# Mutations in a nanobody modelled against a HAD-IA family hydrolase

The target is a HAD-IA family hydrolase from Lactobacillaceae.

Target sequence: ATSYYQFEGAQALLRDLKSAGIRLMVGTNGVKKTQLSRLAGSKLDQYFIDCFISEDVGYAKPDERFFAPIKHKYADMSFQNTVMVGDRLQSDILGANQAGLKSIWYNPQQIAVDAPIKPTAVAHSYDQLRELML

Starting nanobody, numbered sequentially along the chain: QVQLQESGGGLVQAGGSLRLSCAASGRTSIINGMGWFRQAPGKEREFVAAVNWGIGVTYNADSVKGRFTISRDNAKNTVSLQMNSLKPEDTAVYYCAARNKYDRDPHFYAYWGQGTQVTVSS

Predicted structure:
Amino acid sequence: ATSYYQFEGAQALLRDLKSAGIRLMVGTNGVKKTQLSRLAGSKLDQYFIDCFISEDVGYAKPDERFFAPIKHKYADMSFQNTVMVGDRLQSDILGANQAGLKSIWYNPQQIAVDAPIKPTAVAHSYDQLRELML
Amino acid sequence: QVQLQESGGGLVQAGGSLRLSCAASGRTSIINGMGWFRQAPGKEREFVAAVNWGIGVTYNADSVKGRFTISRDNAKNTVSLQMNSLKPEDTAVYYCAARNKYDRDPHFYAYWGQGTQVTVSS
Repeated sequence: ATSYYQFEGAQALLRDLKSAGIRLMVGTNGVKKTQLSRLAGSKLDQYFIDCFISEDVGYAKPDERFFAPIKHKYADMSFQNTVMVGDRLQSDILGANQAGLKSIWYNPQQIAVDAPIKPTAVAHSYDQLRELML
Repeated sequence: QVQLQESGGGLVQAGGSLRLSCAASGRTSIINGMGWFRQAPGKEREFVAAVNWGIGVTYNADSVKGRFTISRDNAKNTVSLQMNSLKPEDTAVYYCAARNKYDRDPHFYAYWGQGTQVTVSS
């Protein structure tokens, strides 16, 4: 039941973001085969126009060079108008901040941290993510 | 009641620039995004650009991408549309519009201004 509701909430959010004209991309650390299998198995792959995996890129988050291929491939993209949504402060948020992207820390468990990494915004639910992005 | 007031329209030669502004007043706390639409004579109204109040992401129609930039000042509930490299095809009445945060449809704009004329001469 919990897994079903979490899956349904994510699919609804991604559908709304795509219909609003937001280009959705996956940016993940890991090996290519494993990450492609997870994406396909989630049945969420239909909403993403591209996938960037650290094995292919040659750099991993939080290294800002992880994001450079995205700018080369999507030359019309402004990093100032691009948002990284992630659940890991030390990789997703730090990397996005160093690259000049906006960042949303997805923190549904409301974990408190004392690190100096400051996301642009924090979301504790898919509804809050939707409110921030739409 | 949300009221939207456009300003900055006018006549400009092709290749020139104009900056439109829209100020929201009234119950502005219910606004979660604002944008611009335009309507040329004999044509359907079309989306131009929008910005959300949350994370500040902007959206542009393909026809104006790279030439028009929307920006916001949330403290004043004001949005601006900087229009560069104007073409005669951009001639239209430009309408400011705002979304109600309680509507779930991200494409629905509940509030509309009266419009401001932009004319681009060749």

All structures and effects are computational, with each outcome decided by prediction rather than by an assay.

## Mutations centred on CDR2

The first trial applies N52L+T58N in CDR2 together with D105H in CDR3. The starting design has no reliable modelled pose, so the original residues have no assignable contacts. It seems from the prediction that this variant binds the target less strongly than the parent sequence, meaning the best design so far. Its placement is also uncertain, leaving no contacts to explain the loss, and the mutations are discarded.

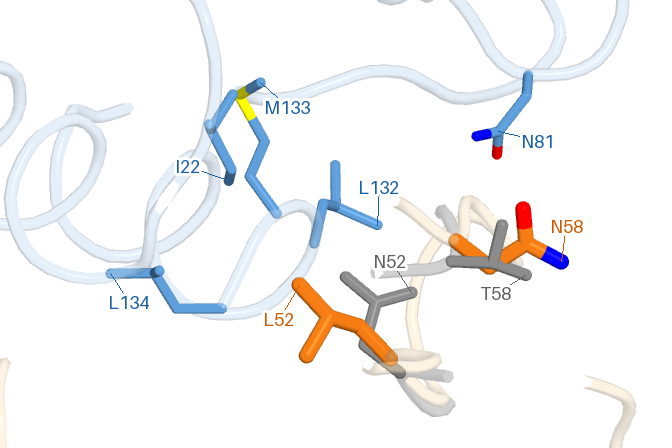
N52L and T58N are shown with target I22, N81 and L132 to L134, with old side chains in gray, new ones in orange and target residues in blue. In every panel, a dashed line is a polar contact in that particular model; the text follows the consensus of the predictions, so the two can differ.

The second trial makes V57I+T58F, again at CDR2 positions with no established contacts. Once this pair is introduced, the predicted interaction strengthens, and the variant becomes the parent sequence. A credible pose now emerges, in which I57 rests against target V83 and M133, while F58 lies against target N81 and hydrogen bonds to it through the binder backbone. The added nonpolar surface probably helps seat the loop, although the credit cannot be divided between the mutations.

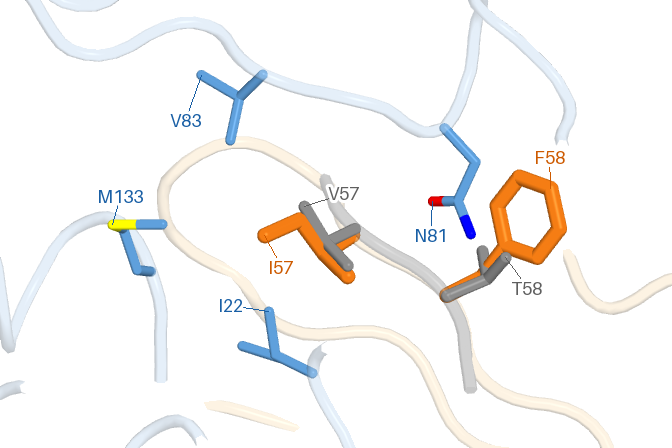
V57I and T58F are shown with target I22, N81, V83 and M133.

The third trial tests N52L alone. In the parent sequence, N52 hydrogen bonds to the backbone of target L132 and M133 and touches L134, the last residue of the target chain. The predicted binding call for N52L is a large loss, and N52 is retained. The variant has no dependable pose. A leucine side chain cannot form hydrogen bonds, and this parent sequence may rely on those of N52 to hold the end of the target chain.

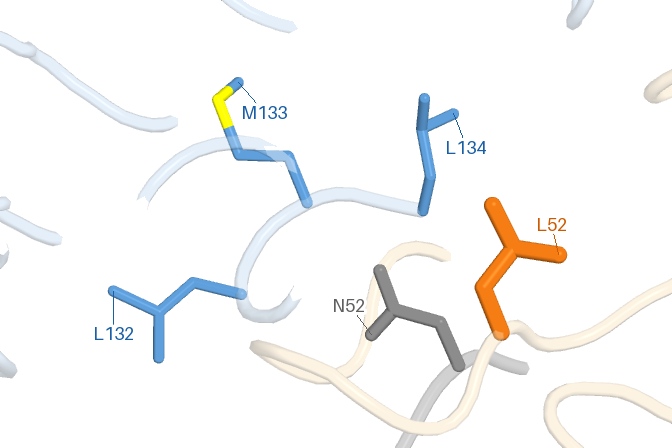
N52L is shown with target L132, M133 and L134.

The fourth trial introduces I55E in CDR2. The isoleucine contacts target V83, K102, I104, T120 and L132, and its backbone hydrogen bonds to target K102 and L132. The variant shows a large predicted loss of affinity and is rejected. The model can no longer place the binder with confidence, plausibly because burying a carboxylate among these largely nonpolar neighbours carries a heavy desolvation cost.

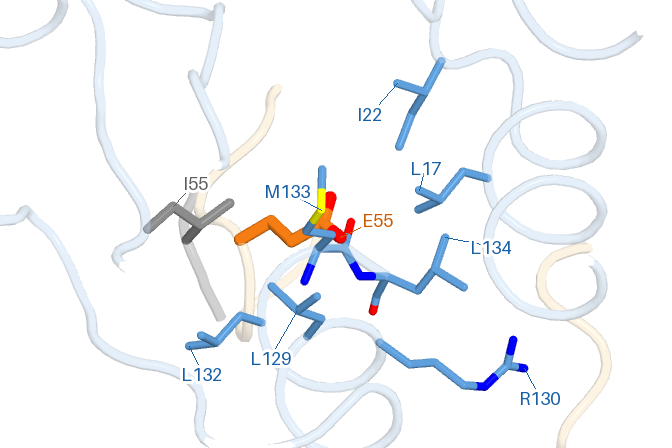
The I55E variant is laid onto the earlier design's pose, with target L17, I22, L129, R130 and L132 to L134.

The fifth trial, F58L, replaces the ring that lies against target N81, at a position whose backbone also bonds to that residue. Introducing it decreases the predicted affinity, so F58 stays. L58 instead contacts target Q80 and forms a backbone-to-backbone hydrogen bond with it. Meanwhile binder G56 loses its bond to target K102, and binder H107 leaves target A20. The aromatic ring may therefore help keep the loop aligned along the target.

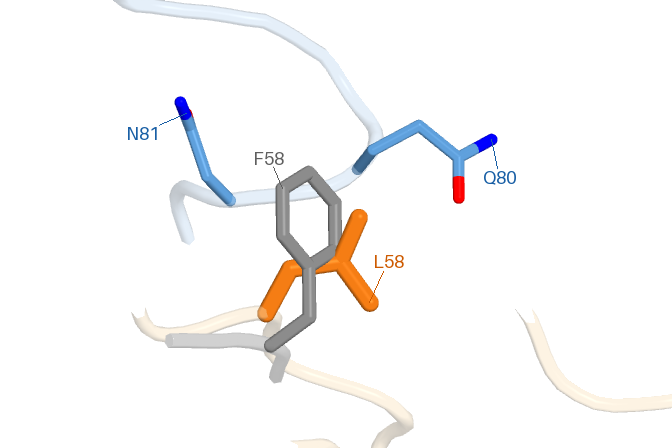
F58L is shown with target Q80 and N81.

The sixth trial makes I57F, enlarging the side chain that rests on target V83 and M133. It seems that the variant binds about as strongly as the parent sequence in the model, and I57 is kept. F57 preserves both contacts and also reaches target I22, N81 and T82. The site evidently has room for a ring, but touching more residues does not by itself improve the prediction.

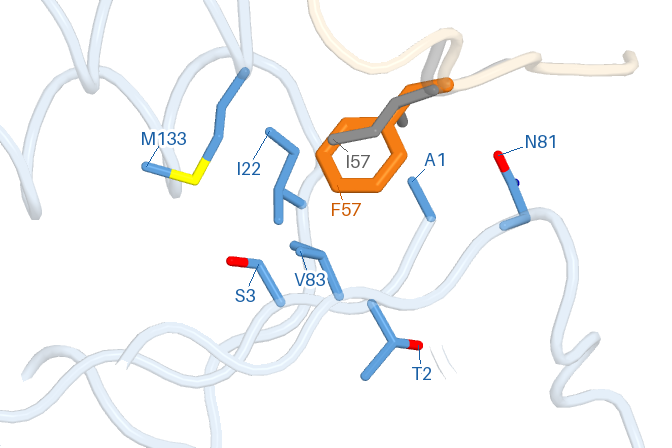
I57F is shown with target residues including I22, N81, V83 and M133.

## Positions across the three CDRs

The seventh trial places G33K in CDR1, where the glycine makes no consistent contact with the target. With the lysine introduced, the predicted interaction persists essentially unaltered, and the mutation is not adopted. K33 only grazes target L134, while binder R104 moves away from target R130, giving up both a packing contact and a close approach of like charges. In this setting the lysine appears to find no firm partner.

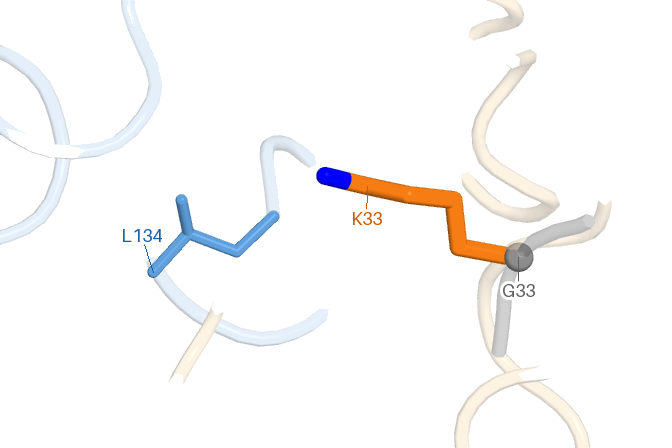
G33K is shown with target L134.

The eighth trial combines N52G+Y59L+R104L. N52 bonds to the backbone of target L132 and M133, and Y59 in CDR2 leans on target I22. R104 in CDR3 lies against target R130, despite their shared charge, and bonds to it through the binder backbone. The predicted call is a large loss, and the parent sequence stands. No trustworthy pose remains. Losing the N52 hydrogen bonds may contribute, but three contact sites change together and none can be singled out.

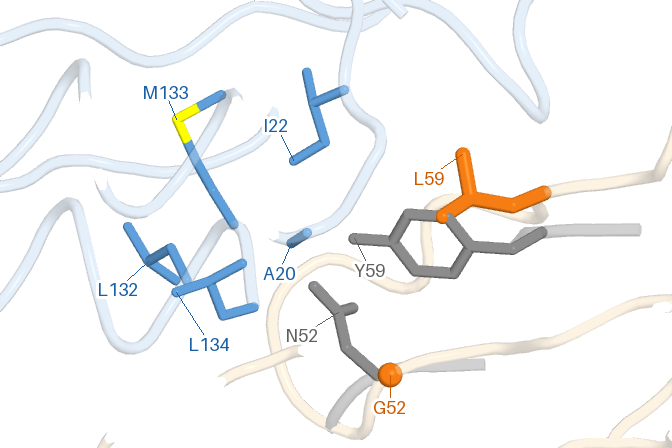
Y59L and N52G are shown with target A20, I22 and L132 to L134.

The ninth trial tests G56D, at a CDR2 glycine whose backbone hydrogen bonds to target K102. The variant has lower predicted affinity and is set aside. Although an aspartate near a lysine might suggest a salt bridge, the model finds no settled pose. The loop may need the conformational freedom or small size of glycine here, or it may tolerate a negative charge poorly.

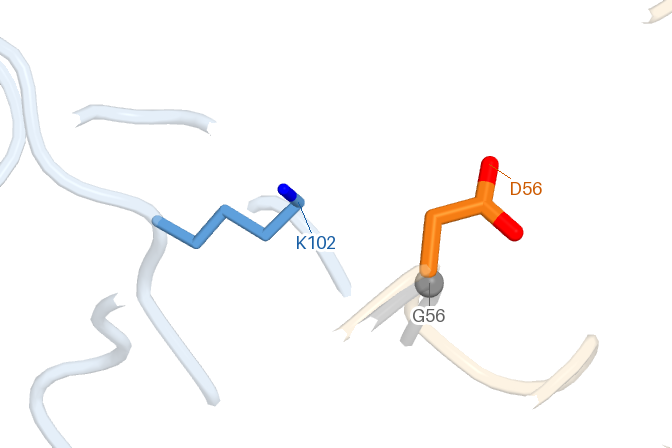
G56D is shown with target K102.

The tenth trial brings together G54Y+Y59I+R99K. G54 in CDR2 only brushes target E131 and L132, Y59 leans on target I22, and R99 in CDR3 has marginal contact with target L134. Introducing these mutations increases the predicted affinity, and all three are carried forward. Y54 now lies against target E131 and L132, I59 meets target G21, and K99 hydrogen bonds to the backbone of target L134.

Neighbouring binder residues also adjust. N32 gains a hydrogen bond to the backbone of target E131, while N52 and I55 shift onto target M133, leaving L134 and L132 respectively. A fuller hold on the end of the target chain is a plausible reason for the gain, though no single mutation is isolated.

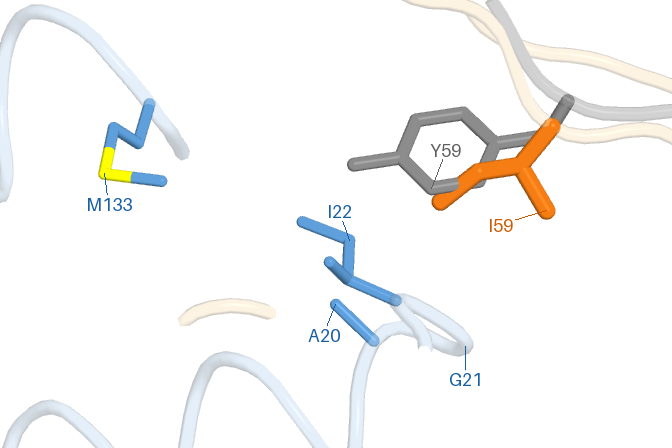
Y59I is shown with target A20, G21, I22 and M133.

## CDR1 and CDR2 at the target's C-terminal end

The eleventh trial applies N52L to the new parent sequence, where N52 bonds to the backbone of target L132 and touches M133. It seems that the variant binds less strongly in the model, so the asparagine remains. This time a pose survives, with L52 against target M133 and L134. Binder I55 regains target L132 but leaves V83, binder Y54 leaves target E131, and binder I59 leaves target G21. The new nonpolar contacts apparently fail to repay these losses and the missing hydrogen bond.

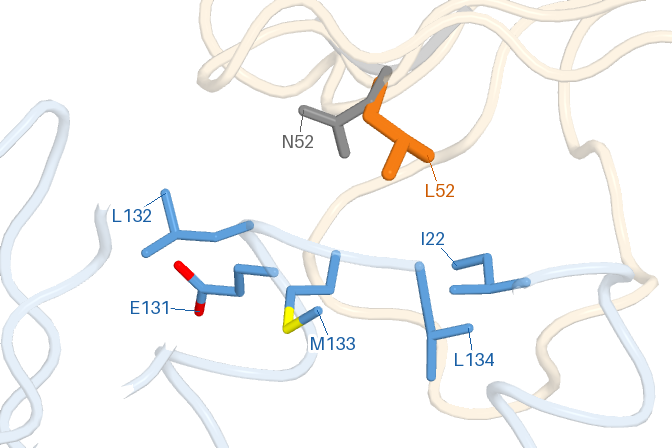
N52L is shown with target I22 and E131 to L134.

The twelfth trial makes N52L+I57V+I59Y. N52 holds the backbone of target L132, I57 now contacts target N81, and I59 contacts target G21. Once these mutations are introduced, the predicted interaction weakens sharply, and they are dropped. The binder has no reliable placement. Because the loss exceeds that of N52L alone, restoring the starting residues at 57 and 59 probably adds to it, though their shares are unknown.

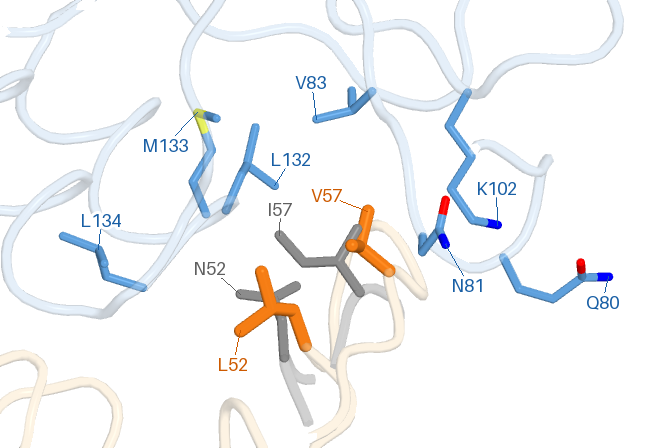
I57V and N52L are shown with target Q80, N81, V83, K102 and L132 to L134.

The thirteenth trial returns to G33K, with the glycine still lacking any stable contact. The predicted call is a gain, and K33 joins the parent sequence. The lysine now lies against target L134 and hydrogen bonds to its backbone. Binder K99 also gains packing against that residue, although binder Y54 leaves target E131 and binder I55 leaves target V83. Since G33K was neutral before G54Y+Y59I+R99K, those mutations presumably position the binder so that K33 can engage the chain end.

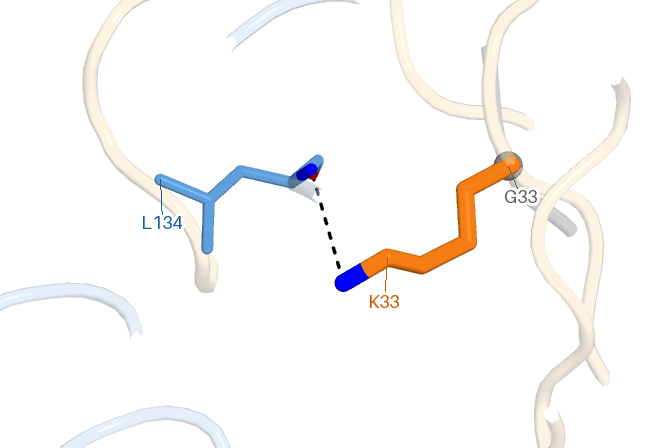
G33K is shown with target L134.

The fourteenth trial tests N52L with K33 present. Here N52 hydrogen bonds to the backbone of target L132 and M133. The variant shows a predicted gain in affinity and becomes the parent sequence. L52 rests on target M133, binder I55 moves from target M133 to T120, and binder P106 reaches target L134. K33 loses its packing against target L134 but keeps the hydrogen bond.

Only G33K separates this background from that of the eleventh trial, where N52L was unfavourable. A reasonable inference is that K33 supplies enough polar anchoring to free position 52 for nonpolar contact with the target methionine.

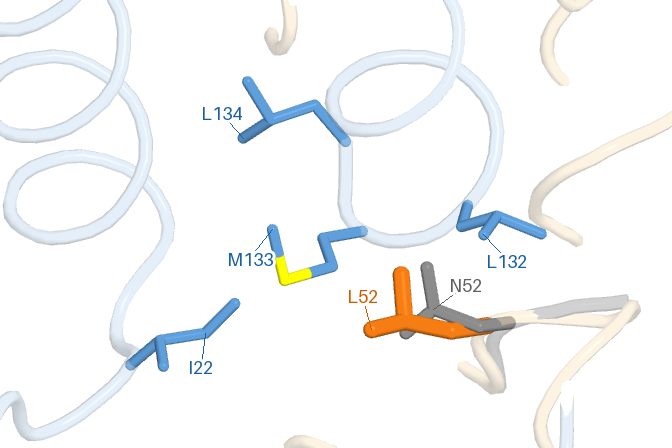
N52L is shown with target I22, L132, M133 and L134.

The fifteenth trial introduces I55D, at the isoleucine that contacts target I104, T120 and L132 and bonds through its backbone to target K102. This greatly decreases the predicted affinity, and I55 is retained. No convincing pose is found. As with I55E, the likely cause is an acidic group in a site suited to a hydrocarbon side chain.

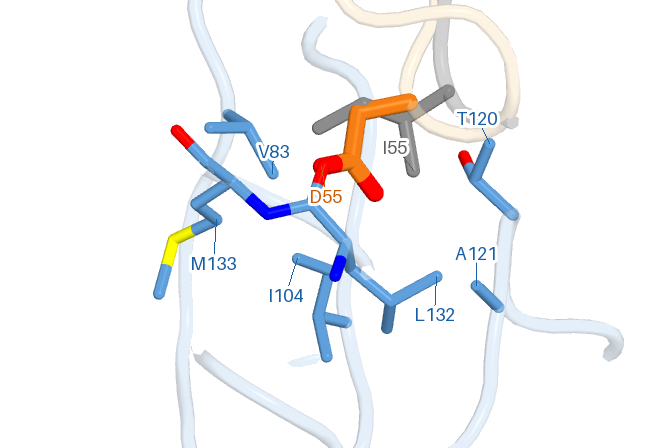
The I55D variant is laid onto the earlier design's pose, with target V83, I104, T120, A121, L132 and M133.

## The interface as a whole

The best design comes from the fourteenth trial and carries G33K+N52L+G54Y+V57I+T58F+Y59I+R99K. It has a confidently modelled interface and is predicted to bind far better than the starting nanobody.

Its sequence is: QVQLQESGGGLVQAGGSLRLSCAASGRTSIINKMGWFRQAPGKEREFVAAVLWYIGIFINADSVKGRFTISRDNAKNTVSLQMNSLKPEDTAVYYCAAKNKYDRDPHFYAYWGQGTQVTVSS

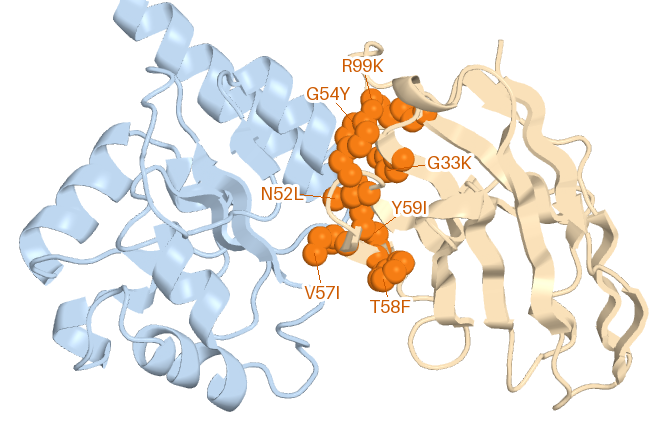
The final complex is shown with the target in pale blue, the binder in pale orange and the side chains that differ from the start as orange spheres.

The predictions favor a largely nonpolar CDR2. Binder I55 sits against target I104, T120 and L132, and the backbones of I55 and G56 bond to target K102. Position 57 accepts isoleucine or phenylalanine near target N81, T82 and V83, while position 58 prefers phenylalanine to leucine against target N81. Binder Y54 and I59, supported only as part of a group of mutations, cover target L132 and I22.

The predictions also favor polar anchors at the target's C-terminal end, where binder N32 and K33 bond to the backbone of target E131 and L134, with binder K99 alongside. CDR3 extends the interface: K101 touches target E131, R104 forms a salt bridge with target D127, P106 meets target D16 and L134, and H107 bonds to target S19. Their individual contributions are untested.

The changes to avoid, according to the predictions, are acidic residues at 55, aspartate in place of G56, and removal of the N52 hydrogen bonds before other anchors are present. Leucine at 52 is favored only once K33 holds the end of the target chain.